# Substitutions in a nanobody against an anti-sigma factor antagonist

Target, an anti-sigma factor antagonist from Eubacteriales: MLELQTIVKGTDRMIELIGELDIATVDKFKTSVEEARQGATALILNMEKLSFVDSTGVGGLLNVIKSLKNDNIDVKIRNLSAEVYEVFDLLGLPMLLGREVFEQRE

Starting nanobody (VHH): EVQLVESGGGLVQAGESLRLSCAASGSISGAQALGWYRQPPGKQREGVAAIISSGRLYYAESVKGRFAISKANAKNTVYLQMNSLRPEDTAVYYCKVLLSGVVYWGQGTQVTVSS

Folding the sequences together gives this model.
């Protein structure tokens, strides 16, 4: 199950991902991003409450972020847990997307 | 403090199998992630396989169906079974453990696959 909550502030968007991003939920994620990106110049994916990803979810995330960049929307991933970051790192996401997409913790 | 020691590397022919072991100096049953990475000659280190705390397994696309990661908690050991080896699998293989928010790396073991 995946819940998505979008906060709109001018041309900025924050989408909170709660639960699991996988083959069963990736289409819901894509739909929410498509809605949120309308009029946006920046979009933050808050992954504090993202508990699980599979390879299909990661692929969907990759495609969405590349599409946002192609439209000149500044995209960041925030609050990613160490465990989920290791999955992304294993699958090569920081290399494919650029490490600047991943906000560093203090 | 955890030390990781890889073993089982060597020189093999294409199509053959190898099994790598990573012995940990302490318990790995509480690890948030356990995995294998490799560094091919002249290239950046890349992910190969991982087990996360839920027991779920992840594989790089290039090794799916050929490699299998497993662990034996009673032996504090992580394994990588490598089947149907190809010359492009030639690399130094490293064990990685995320335990209590700290990342530990092994020293690496060389795997060389000749044609």
């Amino acid at each position: 199950m995946l819940e998505l909550q979008t906060i709109v502030k001018g041309t900025d968007r924050m989408i909170e991902l709660i639960g699991e991003l996988d083959i069963a939920t990736v289409d819901k994620f894509k739909t929410s991003v498509e809605e949120a990106r309308q009029g946006a110049t920046a979009l933050i994916l808050n992954m504090e409450k993202l508990s699980f990803v599979d390879s299909t979810g990661v692929g969907g995330l990759l495609n969405v972020i590349k599409s946002l960049k192609n439209d000149n929307i500044d995209v960041k991933i925030r609050n990613l847990s160490a465990e989920v970051y290791e999955v992304f790192d294993l699958l090569g996401l920081p290399m494919l997307l650029g490490r600047e997409v991943f906000e560093q913790r203090e | 403090e955890v030390q990781l020691v890889e073993s089982g590397g060597g020189l093999v022919q294409a199509g053959e199998s190898l099994r790598l072991s990573c012995a940990a100096s302490g318990s790995i049953s509480g690890a948030q992630a356990l995995g294998w990475y490799r560094q091919p000659p002249g290239k950046q280190r890349e992910g190969v396989a991982a087990i996360i705390s839920s027991g779920r397994l992840y594989y790089a696309e290039s090794v799916k169906g050929r490699f299998a990661i497993s662990k034996a908690n009673a032996k504090n050991t992580v394994y990588l079974q490598m089947n149907s080896l190809r010359p492009e699998d030639t690399a130094v293989y490293y064990c990685k453990v995320l335990l209590s928010g700290v990342v530990y790396w092994g020293q690496g073991t060389q795997v060389t696959v000749s044609s």

The site combined acidic helical residues of the target (E83, E86, D89) with a hydrophobic surface that included V87, L90 and the loop residue F52. The starting binder met it with all three CDRs and with framework residues Y37 and Q44. Numbering is sequential along each chain and follows no antibody scheme. Every structure and outcome here was computed, and none was measured.

## Design 1: L98Y

L98Y, binder against the target: a predicted regression from the running best, the starting nanobody. In CDR3, L98 had rested against target A82 and E86. The tyrosine variant could not be placed reliably, so its contacts offered no explanation, and leucine stayed.

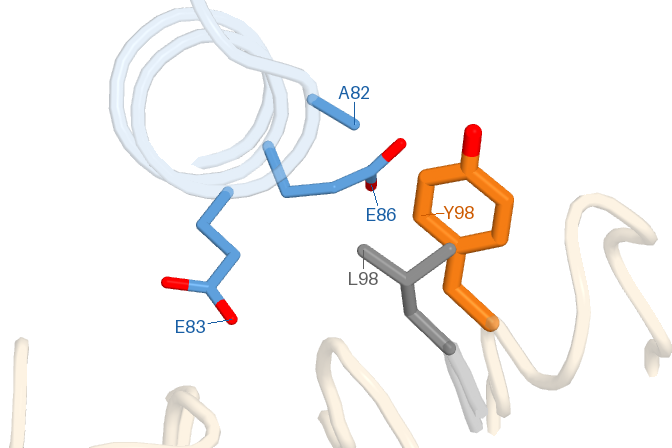
L98Y beside target A82, E83 and E86, with the old side chain in gray, the new one in orange and target residues in blue. Only one of the repeated predictions is pictured each time, with dashes for its possible hydrogen bonds; some don't hold up in repeat predictions, and the text doesn't count them.

## Design 2: S54T

S54T rendered the binder neither stronger nor weaker in predicted binding. Serine and threonine at this CDR2 position both only grazed target E83, probably leaving the extra methyl group little to do. Serine was kept.

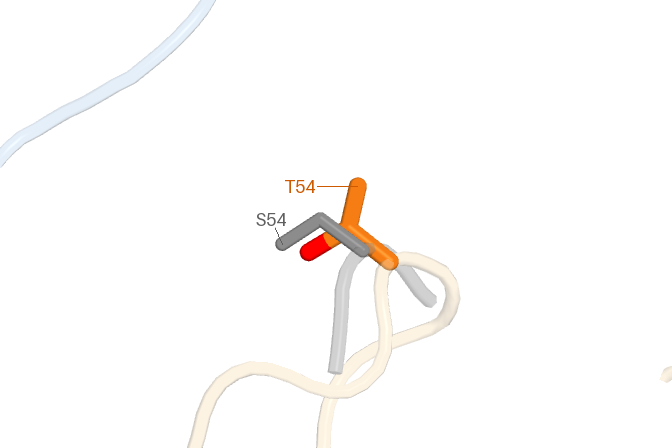
S54T, with no target residue near enough to be drawn.

## Design 3: I52A

Under I52A, interaction with the target was predicted to be disfavored. Binder I52, in CDR2, had lain against target E83, and the variant had no dependable binding mode. Alanine may have been too short to cover the nonpolar stem of that glutamate. Isoleucine stayed.

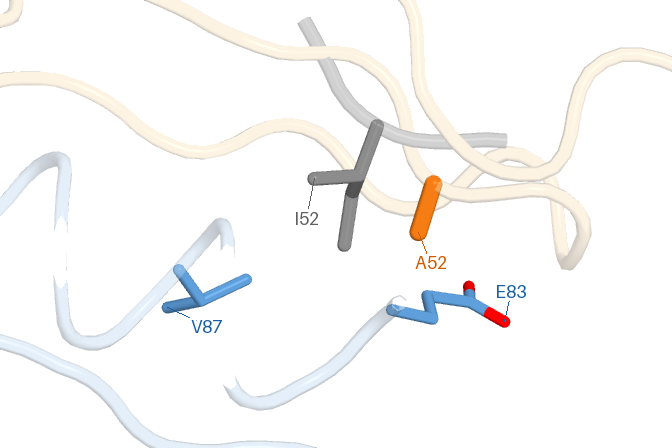
I52A near target E83 and V87.

## Design 4: S53K, Y58K and Y59F

Applied to the running best, S53K, Y58K and Y59F strongly disfavored predicted binding and were dropped. In CDR2, S53 had hydrogen-bonded to target E83, while Y59 only brushed target L90 and L91. Binder Y58 had hydrogen-bonded to the backbone of target V53 and leaned on V87. No credible complex emerged. Lysine may have suited that hydrophobic spot poorly, but this design did not separate the substitutions.

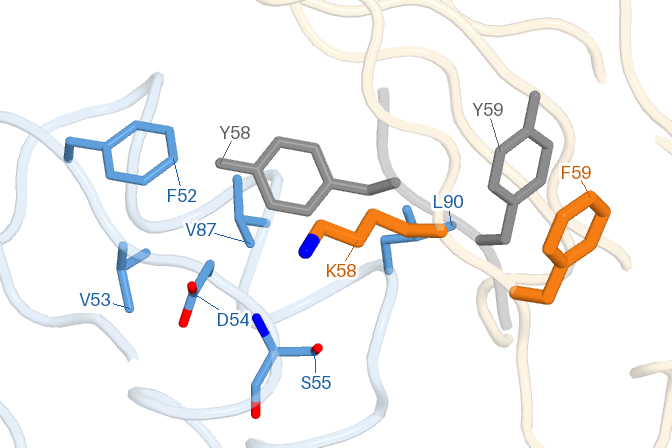
Y58K and Y59F with target residues including F52, V53, V87 and L90.

## Design 5: A50F

For A50F, the prediction was a step back from the running best. The methyl group of A50, in CDR2, had already reached target L90, so a phenyl ring plausibly crowded the interface, although no trustworthy pose showed this. Alanine was retained.

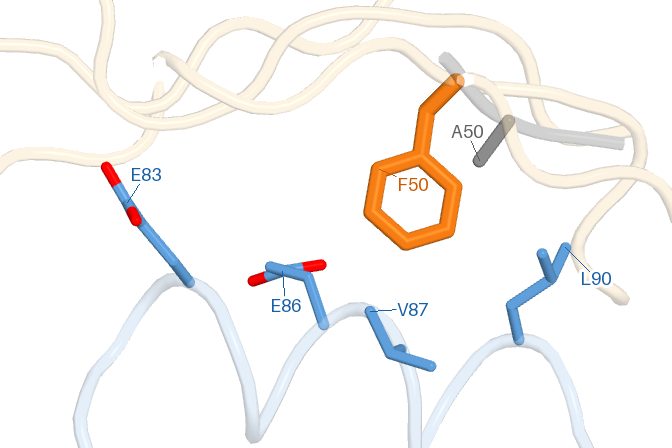
A50F among target E83, E86, V87 and L90.

## Design 6: S53K

S53K alone left predicted binding about where it was, and was not adopted. The serine side chain's hydrogen bond to target E83 disappeared, but the backbone hydrogen bond survived. The hydroxyl therefore seemed dispensable, and the large loss in design 4 more likely came from Y58K, Y59F or the combination.

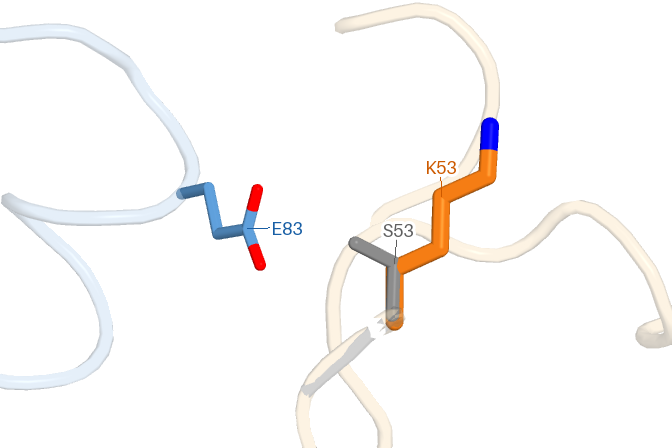
S53K next to target E83.

## Design 7: I52P

With I52P, the modelled interaction was disfavored, and isoleucine again stayed. Its contact with target E83 gave way to an uncertain pose. Like alanine, proline has less reach than isoleucine, and its constrained backbone may also have distorted CDR2.

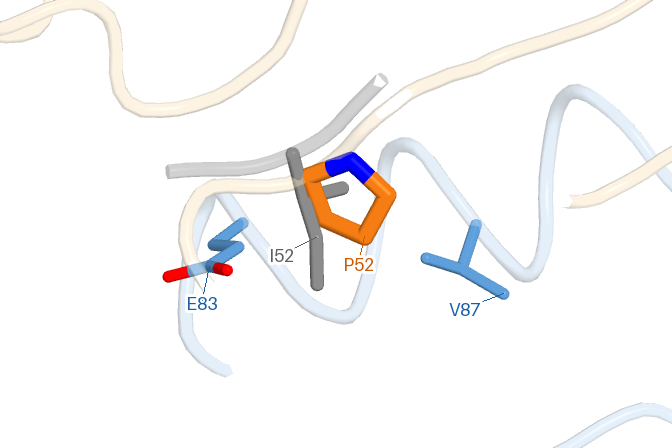
I52P near target E83 and V87.

## Design 8: S53A, R56M and Y58L

Introduced into the running best, S53A, R56M and Y58L disfavored computed binding and were set aside. They removed the hydroxyls that bonded to target E83 and the V53 backbone, along with the charge of binder R56, which had lain against target F52. The variant's placement was unreliable, and the loss could not be assigned to any one substitution.

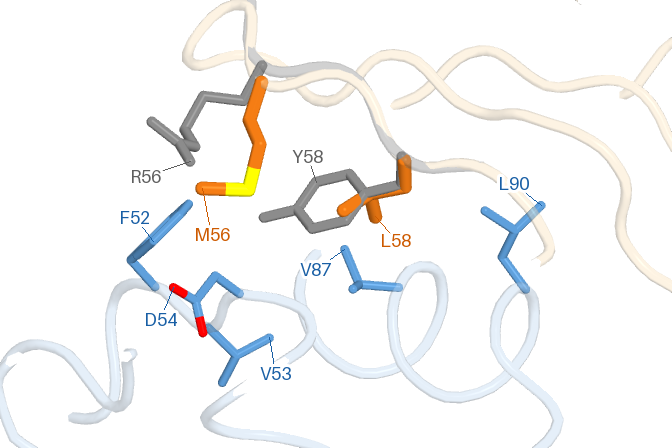
Y58L and R56M, laid onto the earlier design's pose, with target F52, V53, D54, V87 and L90.

## Design 9: S54V

S54V, binder against the target: essentially no predicted change from the running best. Valine, like serine and threonine, scarcely reached target E83, suggesting a position at the rim of the interface. The starting nanobody remained the running best.

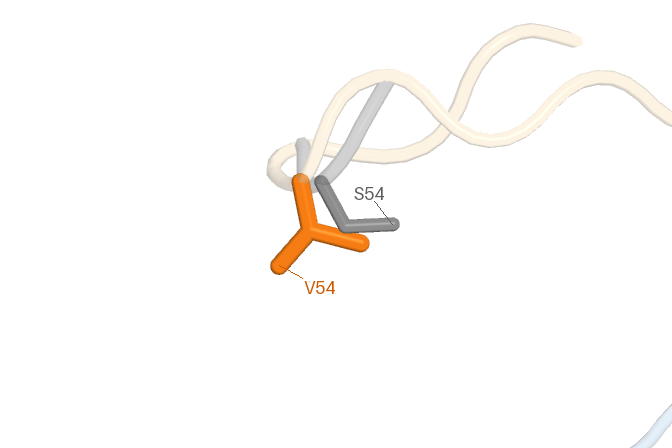
S54V, with no target residue within drawing range.

## Design 10: Y58V

Y58V rendered the binder more potent in predicted binding and became the running best. The tyrosine's hydrogen bond to the target V53 backbone was lost, but valine kept the V87 contact and also nestled against target F52, L90 and L91.

Other binder residues gained too: I52 reached target F52, R56 formed a salt bridge with target E20, and framework E61 hydrogen-bonded to target S55. The compact, branched side chain probably let this face of the nanobody settle closer, outweighing the lost bond.

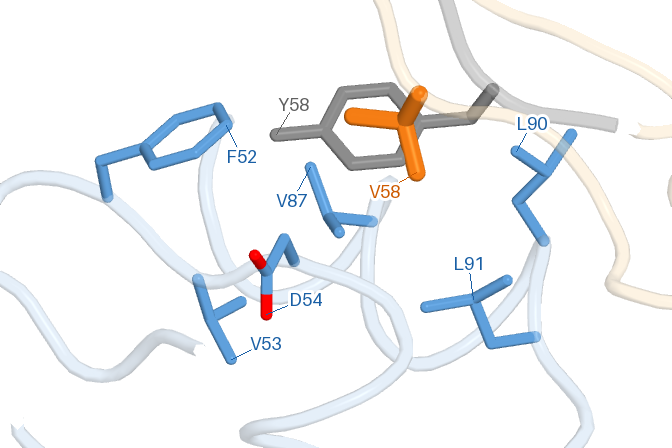
Y58V with target F52, V53, D54, V87, L90 and L91.

## Design 11: K96H

Under K96H, interaction with the target was predicted to be strongly disfavored relative to the Y58V design. In CDR3, K96 had formed salt bridges with target E86 and D89, and the variant gave no convincing complex. Histidine is shorter and mostly uncharged at neutral pH, so it probably could not pair with both carboxylates. Lysine stayed.

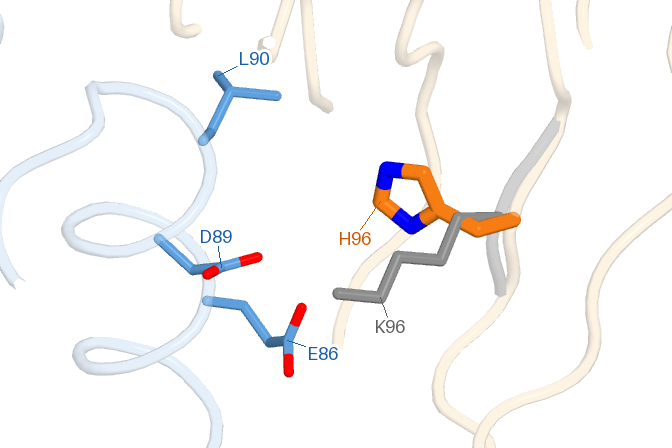
K96H, laid onto the earlier design's pose, with target E86, D89 and L90.

## Design 12: A33V, I52F and R56E

Applied to the running best, A33V, I52F and R56E sharply disfavored predicted binding and were discarded. Binder A33, in CDR1, had touched target E86, while binder I52 and R56 shared target F52 and met E83 and E20, respectively. The new contacts could not be determined. Charge reversal beside target E20 was a plausible cause, though added bulk at the other positions could have contributed.

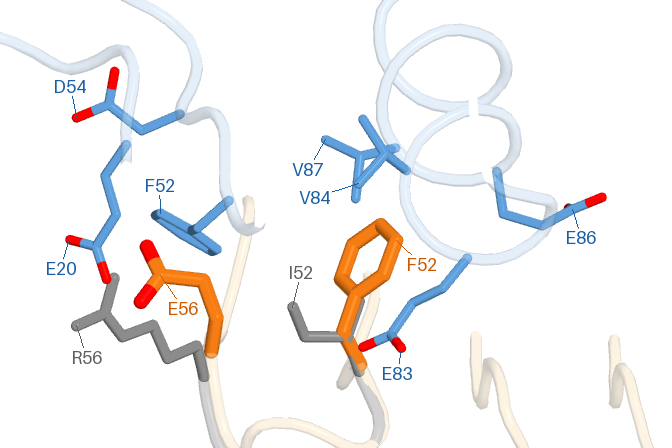
I52F and R56E, laid onto the earlier design's pose, with target residues including E20, F52, E83 and E86.

## Design 13: S53Y, R56G and L98S

For S53Y, R56G and L98S together, the prediction was a large regression, and none was kept. Glycine removed the side chain that had engaged target E20 and F52, serine offered less nonpolar surface to target A82 and E86, and tyrosine replaced a small hydrogen-bonding partner of target E83. With no reliable pose, their shares of the loss stayed unresolved.

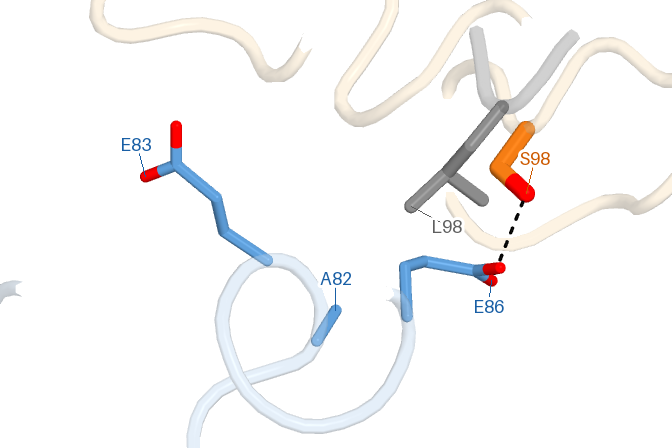
L98S beside target A82, E83 and E86.

## Design 14: A50G, I52L and V58L

A50G, I52L and V58L made the binder less potent in the prediction, so the Y58V design stood. Binder G50 retained only a trace of alanine's contact with target L90. Binder L52 kept target F52 and E83 and added V87, but binder L58 held only V87, losing target F52, L90 and L91. The hydrogen bond from binder E61 to target S55 also went. Shape apparently mattered as well as hydrophobicity, although no substitution was isolated.

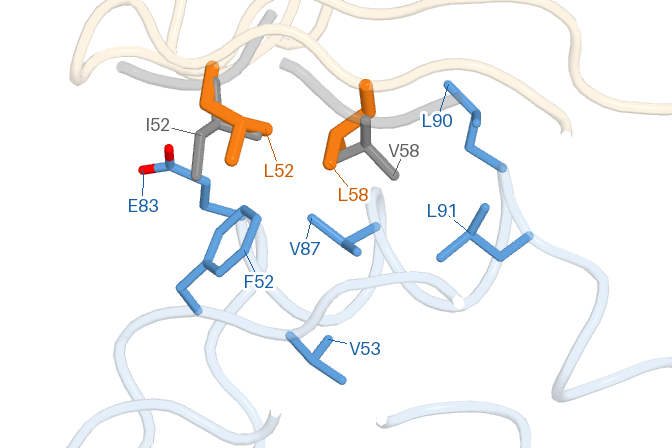
V58L and I52L with target F52, V53, E83, V87, L90 and L91.

## Design 15: I52D, S53D and V58D

With I52D, S53D and V58D, the modelled interaction was heavily disfavored, and the running best was unchanged. No well-defined complex was found. Binder positions 52 and 53 had both contacted target E83, which would likely repel aspartates. Position 58 had faced target F52, V87, L90 and L91, where burying a charge should be costly. Either effect could have contributed.

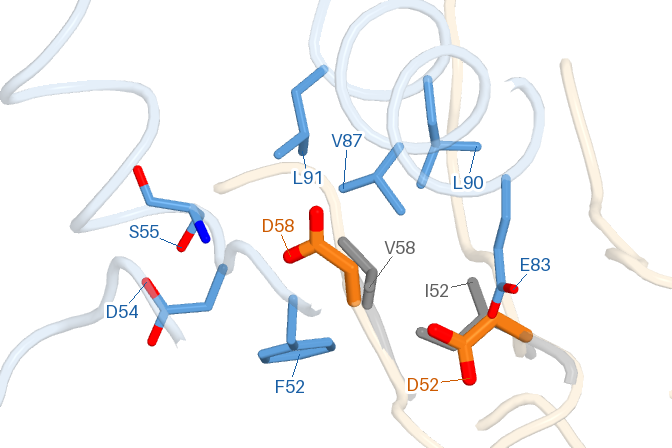
V58D and I52D, laid onto the earlier design's pose, with target residues including F52, E83, V87, L90 and L91.

## Design 16: A33F, L98Y and L99I

Added to the running best, A33F, L98Y and L99I favored predicted binding, and all were carried forward. Binder F33 kept alanine's contact with target E86 and extended to L90. Binder Y98 lay against target A82 and E86, as leucine had, while position 99 in CDR3 made no lasting target contact before or after.

The new reach to target L90 was a plausible source of the gain, but A33F was never tried alone. L98Y had been a regression in design 1, so either its effect depended on context or the other substitutions outweighed it.

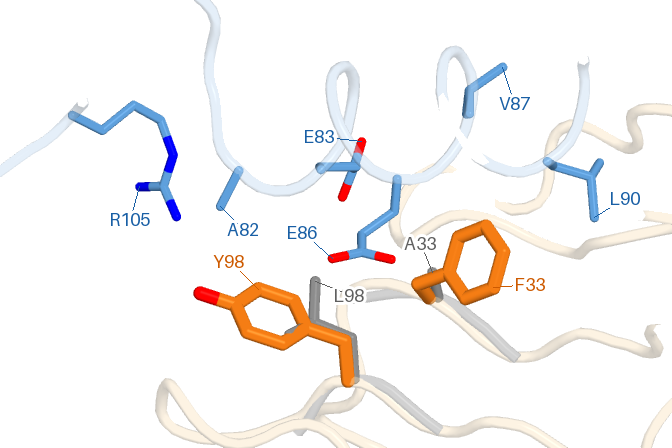
L98Y and A33F with target residues including A82, E86 and L90.

## The final design

The best design overall carried A33F, Y58V, L98Y and L99I: EVQLVESGGGLVQAGESLRLSCAASGSISGAQFLGWYRQPPGKQREGVAAIISSGRLVYAESVKGRFAISKANAKNTVYLQMNSLRPEDTAVYYCKVYISGVVYWGQGTQVTVSS

It was predicted to bind far better than the starting nanobody, with moderate confidence in the modelled interface.

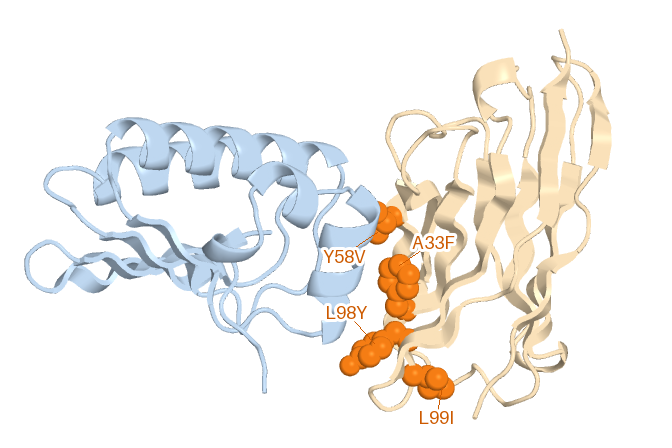
The whole final complex, with the target in pale blue, the binder in pale orange and side chains that differ from the start as orange spheres.

## What this target wants from a binder

The predictions favored closely fitted nonpolar side chains over target F52, V87, L90 and L91: a compact valine at binder position 58, alanine at 50 and isoleucine at 52. Aromatic residues at binder positions 33 and 98 were favored as part of a combination with I99.

Around that patch, they favored positive charge facing the target's acids, with binder K96 bridging E86 and D89 and binder R56 pairing with E20. Binder position 53 held target E83 through a backbone hydrogen bond and tolerated lysine, while 54 accepted threonine or valine without gain.

The framework supplied further modelled contacts, none tested by substitution. Binder Y37 hydrogen-bonded to target D89 and, like binder G47, to the target L90 backbone. Binder Q44 rested on target M95, and binder E61 and K64 bonded to target S55.

The predictions argued against histidine at 96, phenylalanine at 50, alanine or proline at 52, and tyrosine alone at 98 in the starting nanobody. Combinations that put acids into CDR2, replaced R56, or placed a charge or leucine at 58 were also disfavored.